Engineer: The target is small ribosomal subunit protein uS17: MSVRDIGIDVTKPAGTCSDAKCPFHGTLPVRGRVFKGEVISSLAAKSATVRWEFAQFVTKYERYARRNTKVVAYSPSCIGAKKGDIVRVAECRPLSKTKRFVVIEKVTAGEKK

The starting binder is a nanobody, numbered sequentially along its chain: QVQLQESGGGLVQPGGSLRLSCAASGDDIRLNNVGWYRQAPGHQRELVAVKMSYGKAYYTESVKGRFTISRDNARKMVYLQMNSLKPEDTAVYYCNADIIIYGYDDYDVDEYWGQGTQVTVSS

Here is the predicted structure of the unmutated complex.
Amino acid sequence: MSVRDIGIDVTKPAGTCSDAKCPFHGTLPVRGRVFKGEVISSLAAKSATVRWEFAQFVTKYERYARRNTKVVAYSPSCIGAKKGDIVRVAECRPLSKTKRFVVIEKVTAGEKK
Amino acid sequence: QVQLQESGGGLVQPGGSLRLSCAASGDDIRLNNVGWYRQAPGHQRELVAVKMSYGKAYYTESVKGRFTISRDNARKMVYLQMNSLKPEDTAVYYCNADIIIYGYDDYDVDEYWGQGTQVTVSS
């Protein structure tokens, strides 16, 4: 089966996989918000924890403070996201209680530290 | 309502420079992660540069040392300084940003794309 069109402009993954939850090689629909984040953990099979930072206005101090949010994303093996990589993630149907995102593109490989 | 508009593209000789600008417009918005992609005819869109909200910038290998991404949060602008341009840099360049939209007591985030600006490097 060829790479599915997921309805979002992406660089198609070079690798292949047979996972039914893969949006490119399986049937997982992708719909909703998309944003970029940094992979901070990829130890669990087919999962990546992705960190997203933003500024939030803090009324008490009348200025912005940094906050971060971590999302658990399904990580298709055909994309191969690893710790330190910058990825695009997209909303999908709940895959577990906390897993509502899927990695759709590796934006850049992270630098080792 | 949220829009990104690029400007600054054009025709330039090899070795020349261009500065691309991208203006974000919309009510109650703030830029988060910002980036530039490009697409040459017959090719997939590719990353040029991304600057994460925490300040770190990443560049595709072919532009390292020649291109610099920068931003002005107050004016909601994203820039790409392109120096030492080569014919292989010829492409449509797209501004990309994750934009935060602030509501009454909540917020939302999504990615947005500009319409693109043509850069042509030819003698």

Analyst: All structures and binding outcomes here come from computed models of the complex, not from measurements.

Engineer: I only have budget for variants predicted to improve binding. Does Y104->D qualify? The binder's Y104, in CDR3, has no steady target contact.

Analyst: It doesn't; predicted binding is flat. The aspartate finds no partner either, so the added charge probably matters little. Elsewhere, binder Q44 stops packing against target T11. The starting sequence remains the working design.

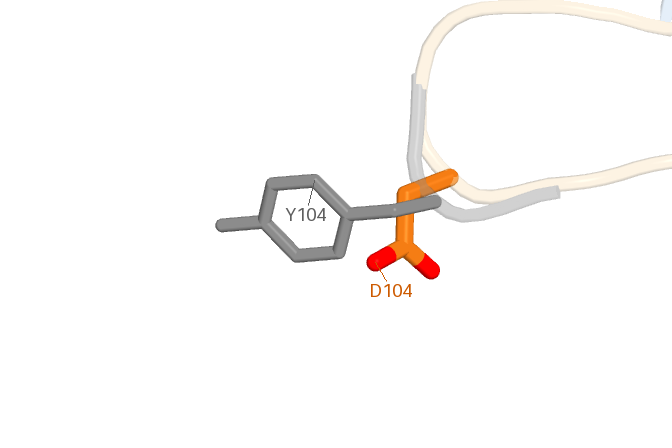
Y104->D, with no target residue near enough to draw; close-ups show old side chains in gray, new ones in orange and target residues in blue. These views use one predicted model apiece and draw its polar contacts as dashes; the discussion ignores those that don't recur across predictions.

Engineer: What is the expected outcome of D108->L? This CDR3 aspartate forms a salt bridge with target R33.

Analyst: Likely comparable to the working design, so it isn't kept. Leucine only grazes R33. The bridge seems dispensable, as exposed charge pairs often are because water competes for both partners.

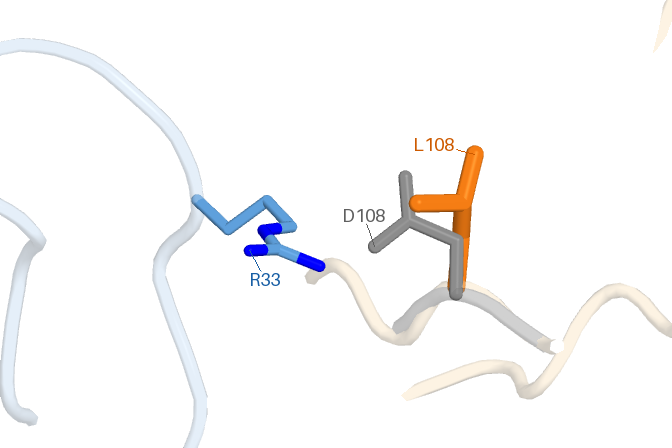
D108->L beside target R33.

Engineer: Assess whether D106->F damages binding. D106 is another CDR3 residue without a lasting target contact.

Analyst: It doesn't; modelled binding is stable. The phenylalanine also makes no steady contact, and binder D98 loses its packing against target K36. With no gain, the working design stays.

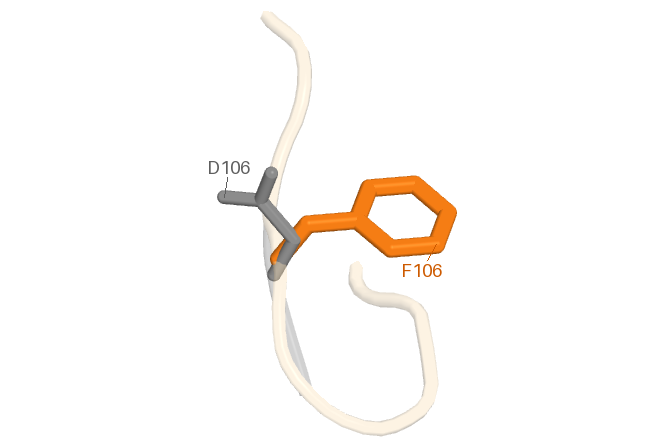
D106->F, with no target residue close enough to show.

Engineer: Does D106->F together with D110->Y earn a place in the budget? In CDR3, D106 has no steady partner, while D110 hydrogen-bonds to the backbone of target V34.

Analyst: No; computed binding is about the same, and the pair is set aside. F106 stays unengaged, Y110 just brushes target R33 and V34, and binder D98 again stops packing on target K36. D110's hydrogen bond appears expendable in this setting.

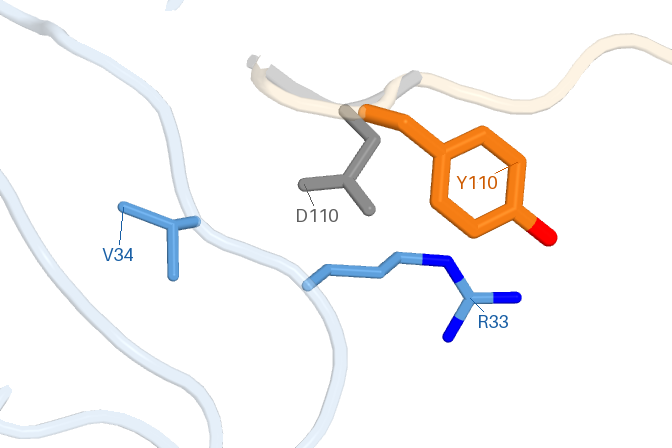
D110->Y beside target R33 and V34.

Engineer: Report the expected outcome of N33->W with N96->Q. Binder N33, in CDR1, hydrogen-bonds to the backbone of target K36, and N96, in CDR3, also bonds to that lysine.

Analyst: Likely severely impaired, so neither is kept. The model cannot place the binder reliably. Both side chains grow, which may crowd K36 and spoil the hydrogen bonds, but I can't assign the loss to either change alone.

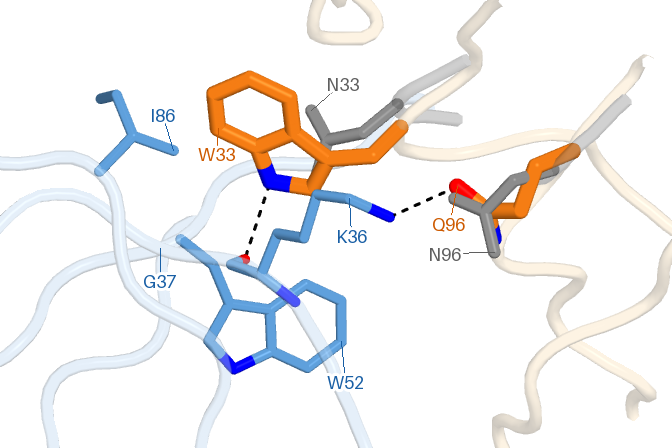
N33->W and N96->Q near target K36, G37, W52 and I86.

Engineer: Does E111->V hurt? The binder's E111, in CDR3, packs on target V34, pairs with it backbone to backbone, and forms a salt bridge with target R88.

Analyst: It doesn't; predicted binding holds level, and the working design stays. Valine makes only faint contact with target I8, V34 and R88. However, binder Y37 now hydrogen-bonds to R88, and binder V109 packs on target R33 and takes up the backbone pairing with V34. Binder Q44 and R45 lose contacts at target T11 and K12. The gains and losses plausibly cancel.

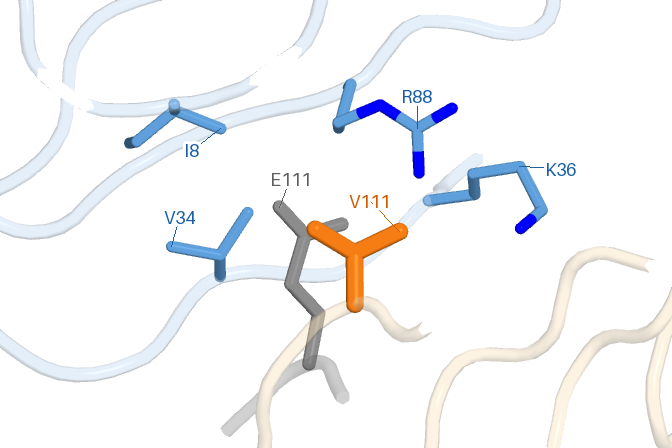
E111->V among target I8, V34, K36 and R88.

Engineer: Would Y104->D plus D106->F qualify as an improvement? Neither original CDR3 residue holds on to the target.

Analyst: It wouldn't; predicted binding is flat, as with each separately. D104 skims target T59, and F106 has no steady partner. Binder R45 and V50 gain packing on target D9 and V107 respectively, apparently too little to matter. The pair isn't carried forward.

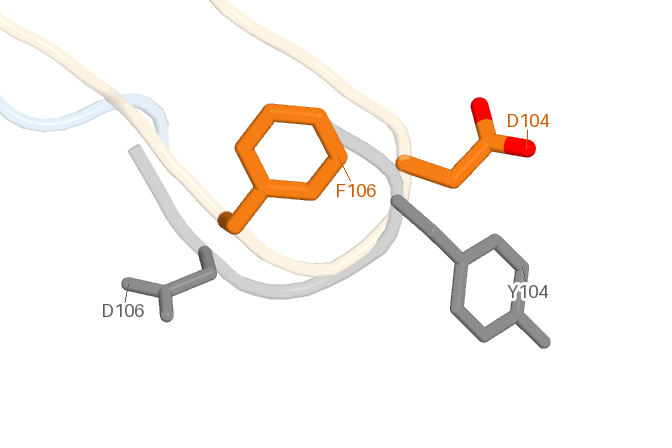
Y104->D and D106->F, with no target residue within drawing range.

Engineer: What should I expect from N32->F? This CDR1 asparagine packs against target W52 and hydrogen-bonds to the backbone of target E53.

Analyst: Binding is likely much weaker than in the working design, which stands. No dependable bound arrangement emerges. A ring might seem a good neighbor for tryptophan, but phenylalanine cannot make that hydrogen bond and may be too bulky here.

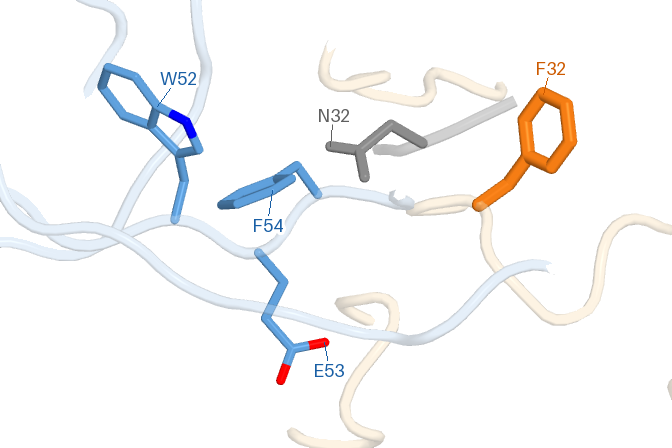
N32->F beside target W52, E53 and F54.

Engineer: Assess whether D98->W damages binding. Binder D98, in CDR3, packs on target F35 and K36, hydrogen-bonds to the K36 backbone and forms a salt bridge with its side chain.

Analyst: It does; predicted binding suffers badly, and the change is dropped. The binder's placement becomes uncertain. I infer that a small, negative side chain suits K36, whereas tryptophan removes the charge and demands much more room.

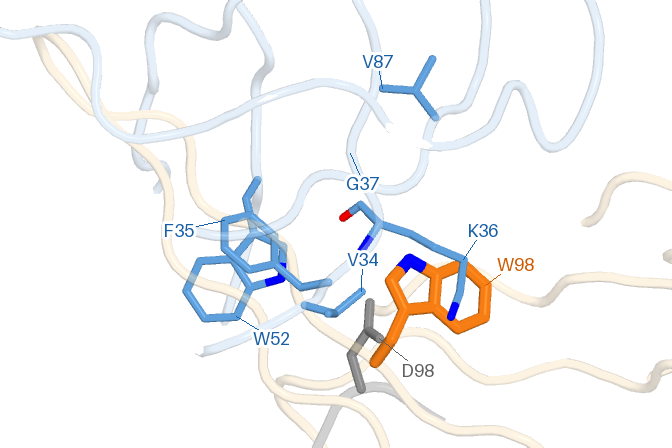
D98->W laid onto the earlier design's pose, near target V34, F35, K36, G37, W52 and V87.

Engineer: Is D98->I with Y102->V worth funding? D98 makes those same contacts, and Y102, also in CDR3, hydrogen-bonds to the backbone of target A55.

Analyst: No; computed binding falls steeply, again without a trustworthy pose, so both are discarded. Isoleucine is much smaller than tryptophan but equally unable to pair with K36. That fits a need for aspartate's polar contacts, although Y102->V could share the blame.

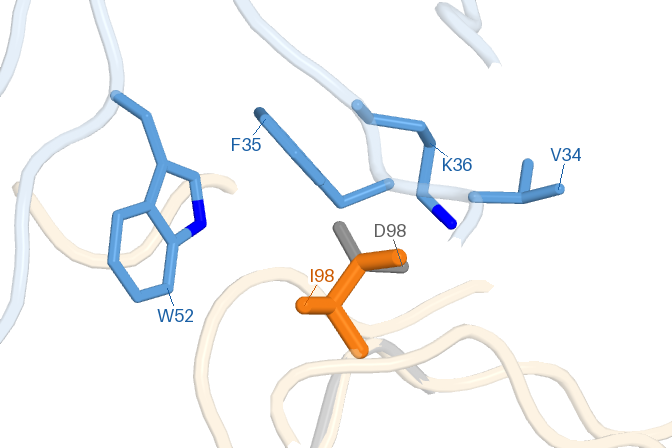
D98->I laid onto the earlier design's pose, near target V34, F35, K36 and W52.

Engineer: Report the expected outcome of D106->F with Y107->Q. In CDR3, D106 lacks a steady contact, while Y107 packs against target W52 and F54.

Analyst: Likely improved, and both changes enter the working design. Q107 packs on target Q56 instead, F106 still has no steady partner, and binder R45 gains packing on target D9. Since D106->F alone was neutral, Y107->Q makes the difference, though it may need F106 beside it. Removing the tyrosine might let the loop settle better; the contacts alone don't explain the gain.

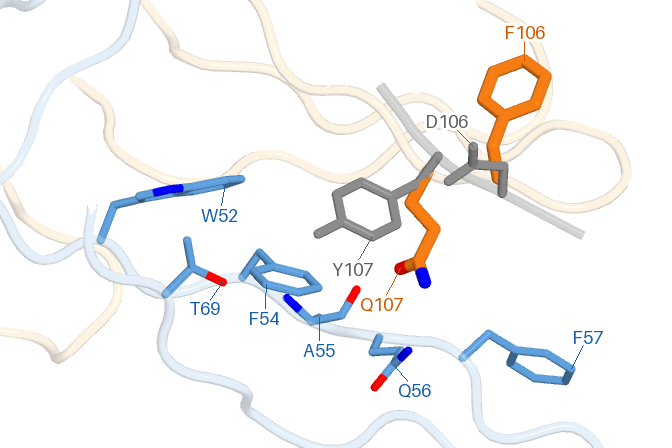
Y107->Q and D106->F near target W52, F54, A55, Q56, F57 and T69.

Engineer: Does Y58->Q do any harm? This CDR2 tyrosine packs on target I86 and T108.

Analyst: It doesn't; predicted binding improves, and Q58 joins the working design. Glutamine gives up I86 but still packs on T108 and adds a hydrogen bond to it. Nearby, binder M52 gains packing on target K36, and binder Y54 on target F54 and R66. A slimmer, polar side chain probably suits the threonine and lets CDR2 sit closer.

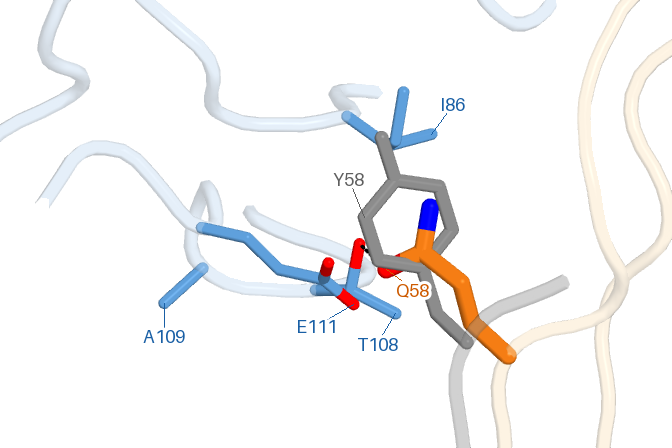
Y58->Q near target I86, T108, A109 and E111.

Engineer: Does V50->A with E111->D make the budget? Binder V50, in CDR2, packs on target K36 and V107. Binder E111 has its packing and backbone pairing with target V34 and its salt bridge to R88.

Analyst: It doesn't; modelled binding drops sharply, with no reliable placement, and the working design stays. Alanine could leave a cavity, and the shorter aspartate may sit poorly against V34 and R88. Valine was tolerated at 111 earlier, so losing the bridge is unlikely to be the whole story, but neither change is isolated.

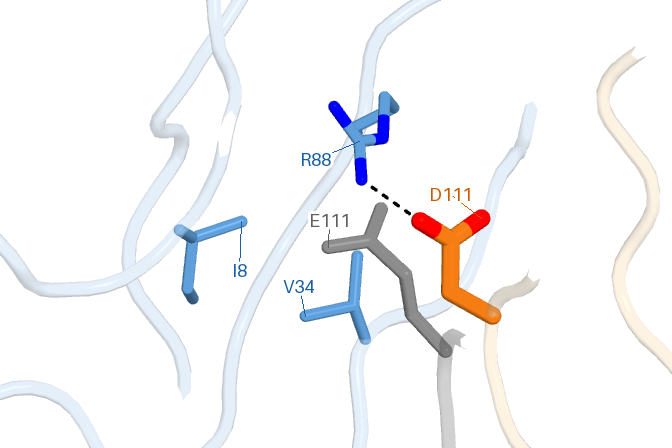
E111->D near target I8, V34 and R88.

Engineer: What is expected for I100->W with F106->Q, both in CDR3? I100 packs on target W52. In the current model, F106 packs on target F35, T69 and V71, and its backbone hydrogen-bonds to target R33.

Analyst: Likely far poorer binding than the working design, so neither is kept. W100 lies against target F54 and Q56, and Q106 touches only F54. Binder N32 loses its hydrogen bond and packing with target W52, and binder Y54 leaves target F54. Added bulk at 100, a lost ring at 106, or both may disrupt the fit on this largely nonpolar patch.

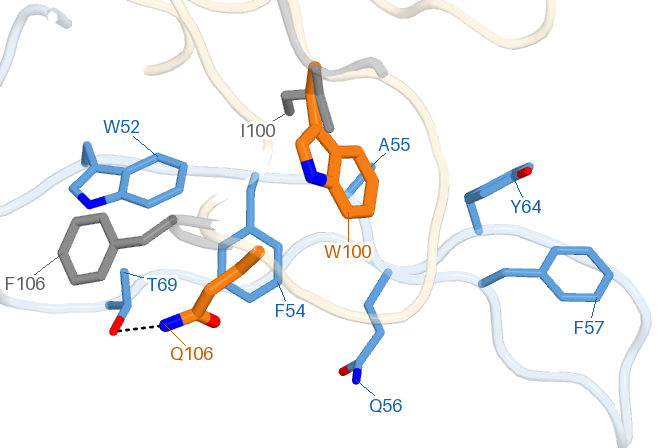
F106->Q and I100->W, with the old binder laid onto the new pose, near target W52, F54, A55, Q56, F57, Y64 and T69.

Engineer: Assess whether S53->L damages binding. In the working design, this CDR2 serine only grazes target E53 and F54.

Analyst: It doesn't; computed binding improves, and L53 is carried forward. Leucine packs against target F54, and binder D98 gains packing on target K36. The larger, nonpolar side chain probably covers aromatic surface that serine could hardly reach.

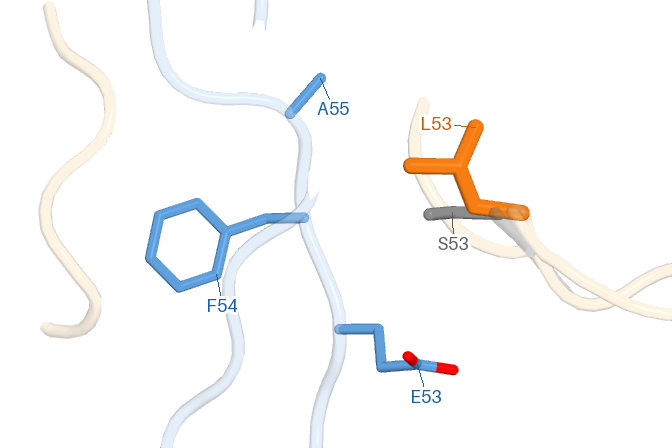
S53->L beside target E53, F54 and A55.

Engineer: Does D110->V qualify as an improvement? This CDR3 aspartate now packs on target R33 and hydrogen-bonds to the backbone of target V34.

Analyst: It doesn't; predicted binding goes down, so D110 stays. Valine keeps the R33 packing but loses the hydrogen bond. Tyrosine lost that bond earlier without a clear penalty, so the bond may matter more in the present loop, or valine's branched shape may fit poorly.

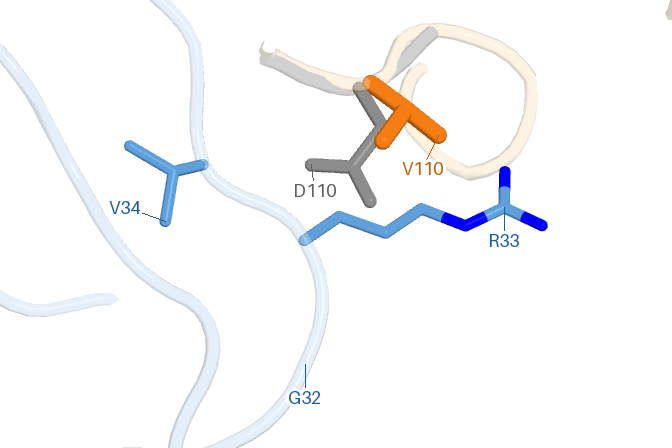
D110->V beside target G32, R33 and V34.

Engineer: Which design comes out best overall?

Analyst: The one carrying S53->L, Y58->Q, D106->F and Y107->Q. It is predicted to bind far better than the start, with a confidently modelled interface.

Its sequence is: QVQLQESGGGLVQPGGSLRLSCAASGDDIRLNNVGWYRQAPGHQRELVAVKMLYGKAQYTESVKGRFTISRDNARKMVYLQMNSLKPEDTAVYYCNADIIIYGYDFQDVDEYWGQGTQVTVSS

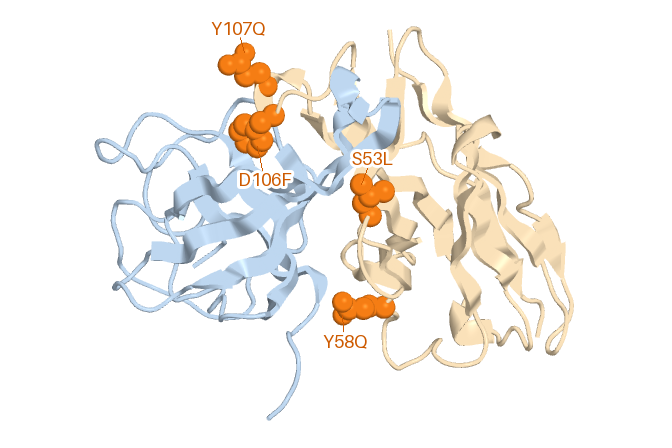
The whole final complex, with the target pale blue, the binder pale orange and side chains that differ from the start as orange spheres.

Engineer: What does this target want from a binder?

Analyst: The predictions favor compact polar side chains along its strands: binder N33, N96 and D98 around target K36, and binder N32 at target W52 and E53. They also favor nonpolar cover for its aromatic residues. Binder L53 meets target F54, I100 and V109 meet W52, and F106 ends up against F35, W52, T69, V71 and F101. Glutamine is preferred over tyrosine at binder 58, where it bonds to target T108, and at 107, where its backbone ultimately bonds to target R33. Binder V50 and D110 look worth keeping, while positions 104 and 108 seemed tolerant in the starting design.

The models argue against large rings at binder 32 or 98, and against valine at 110. They also disfavor enlarging 33 and 96 together, shortening 50 and 111 together, or pairing tryptophan at 100 with glutamine at 106.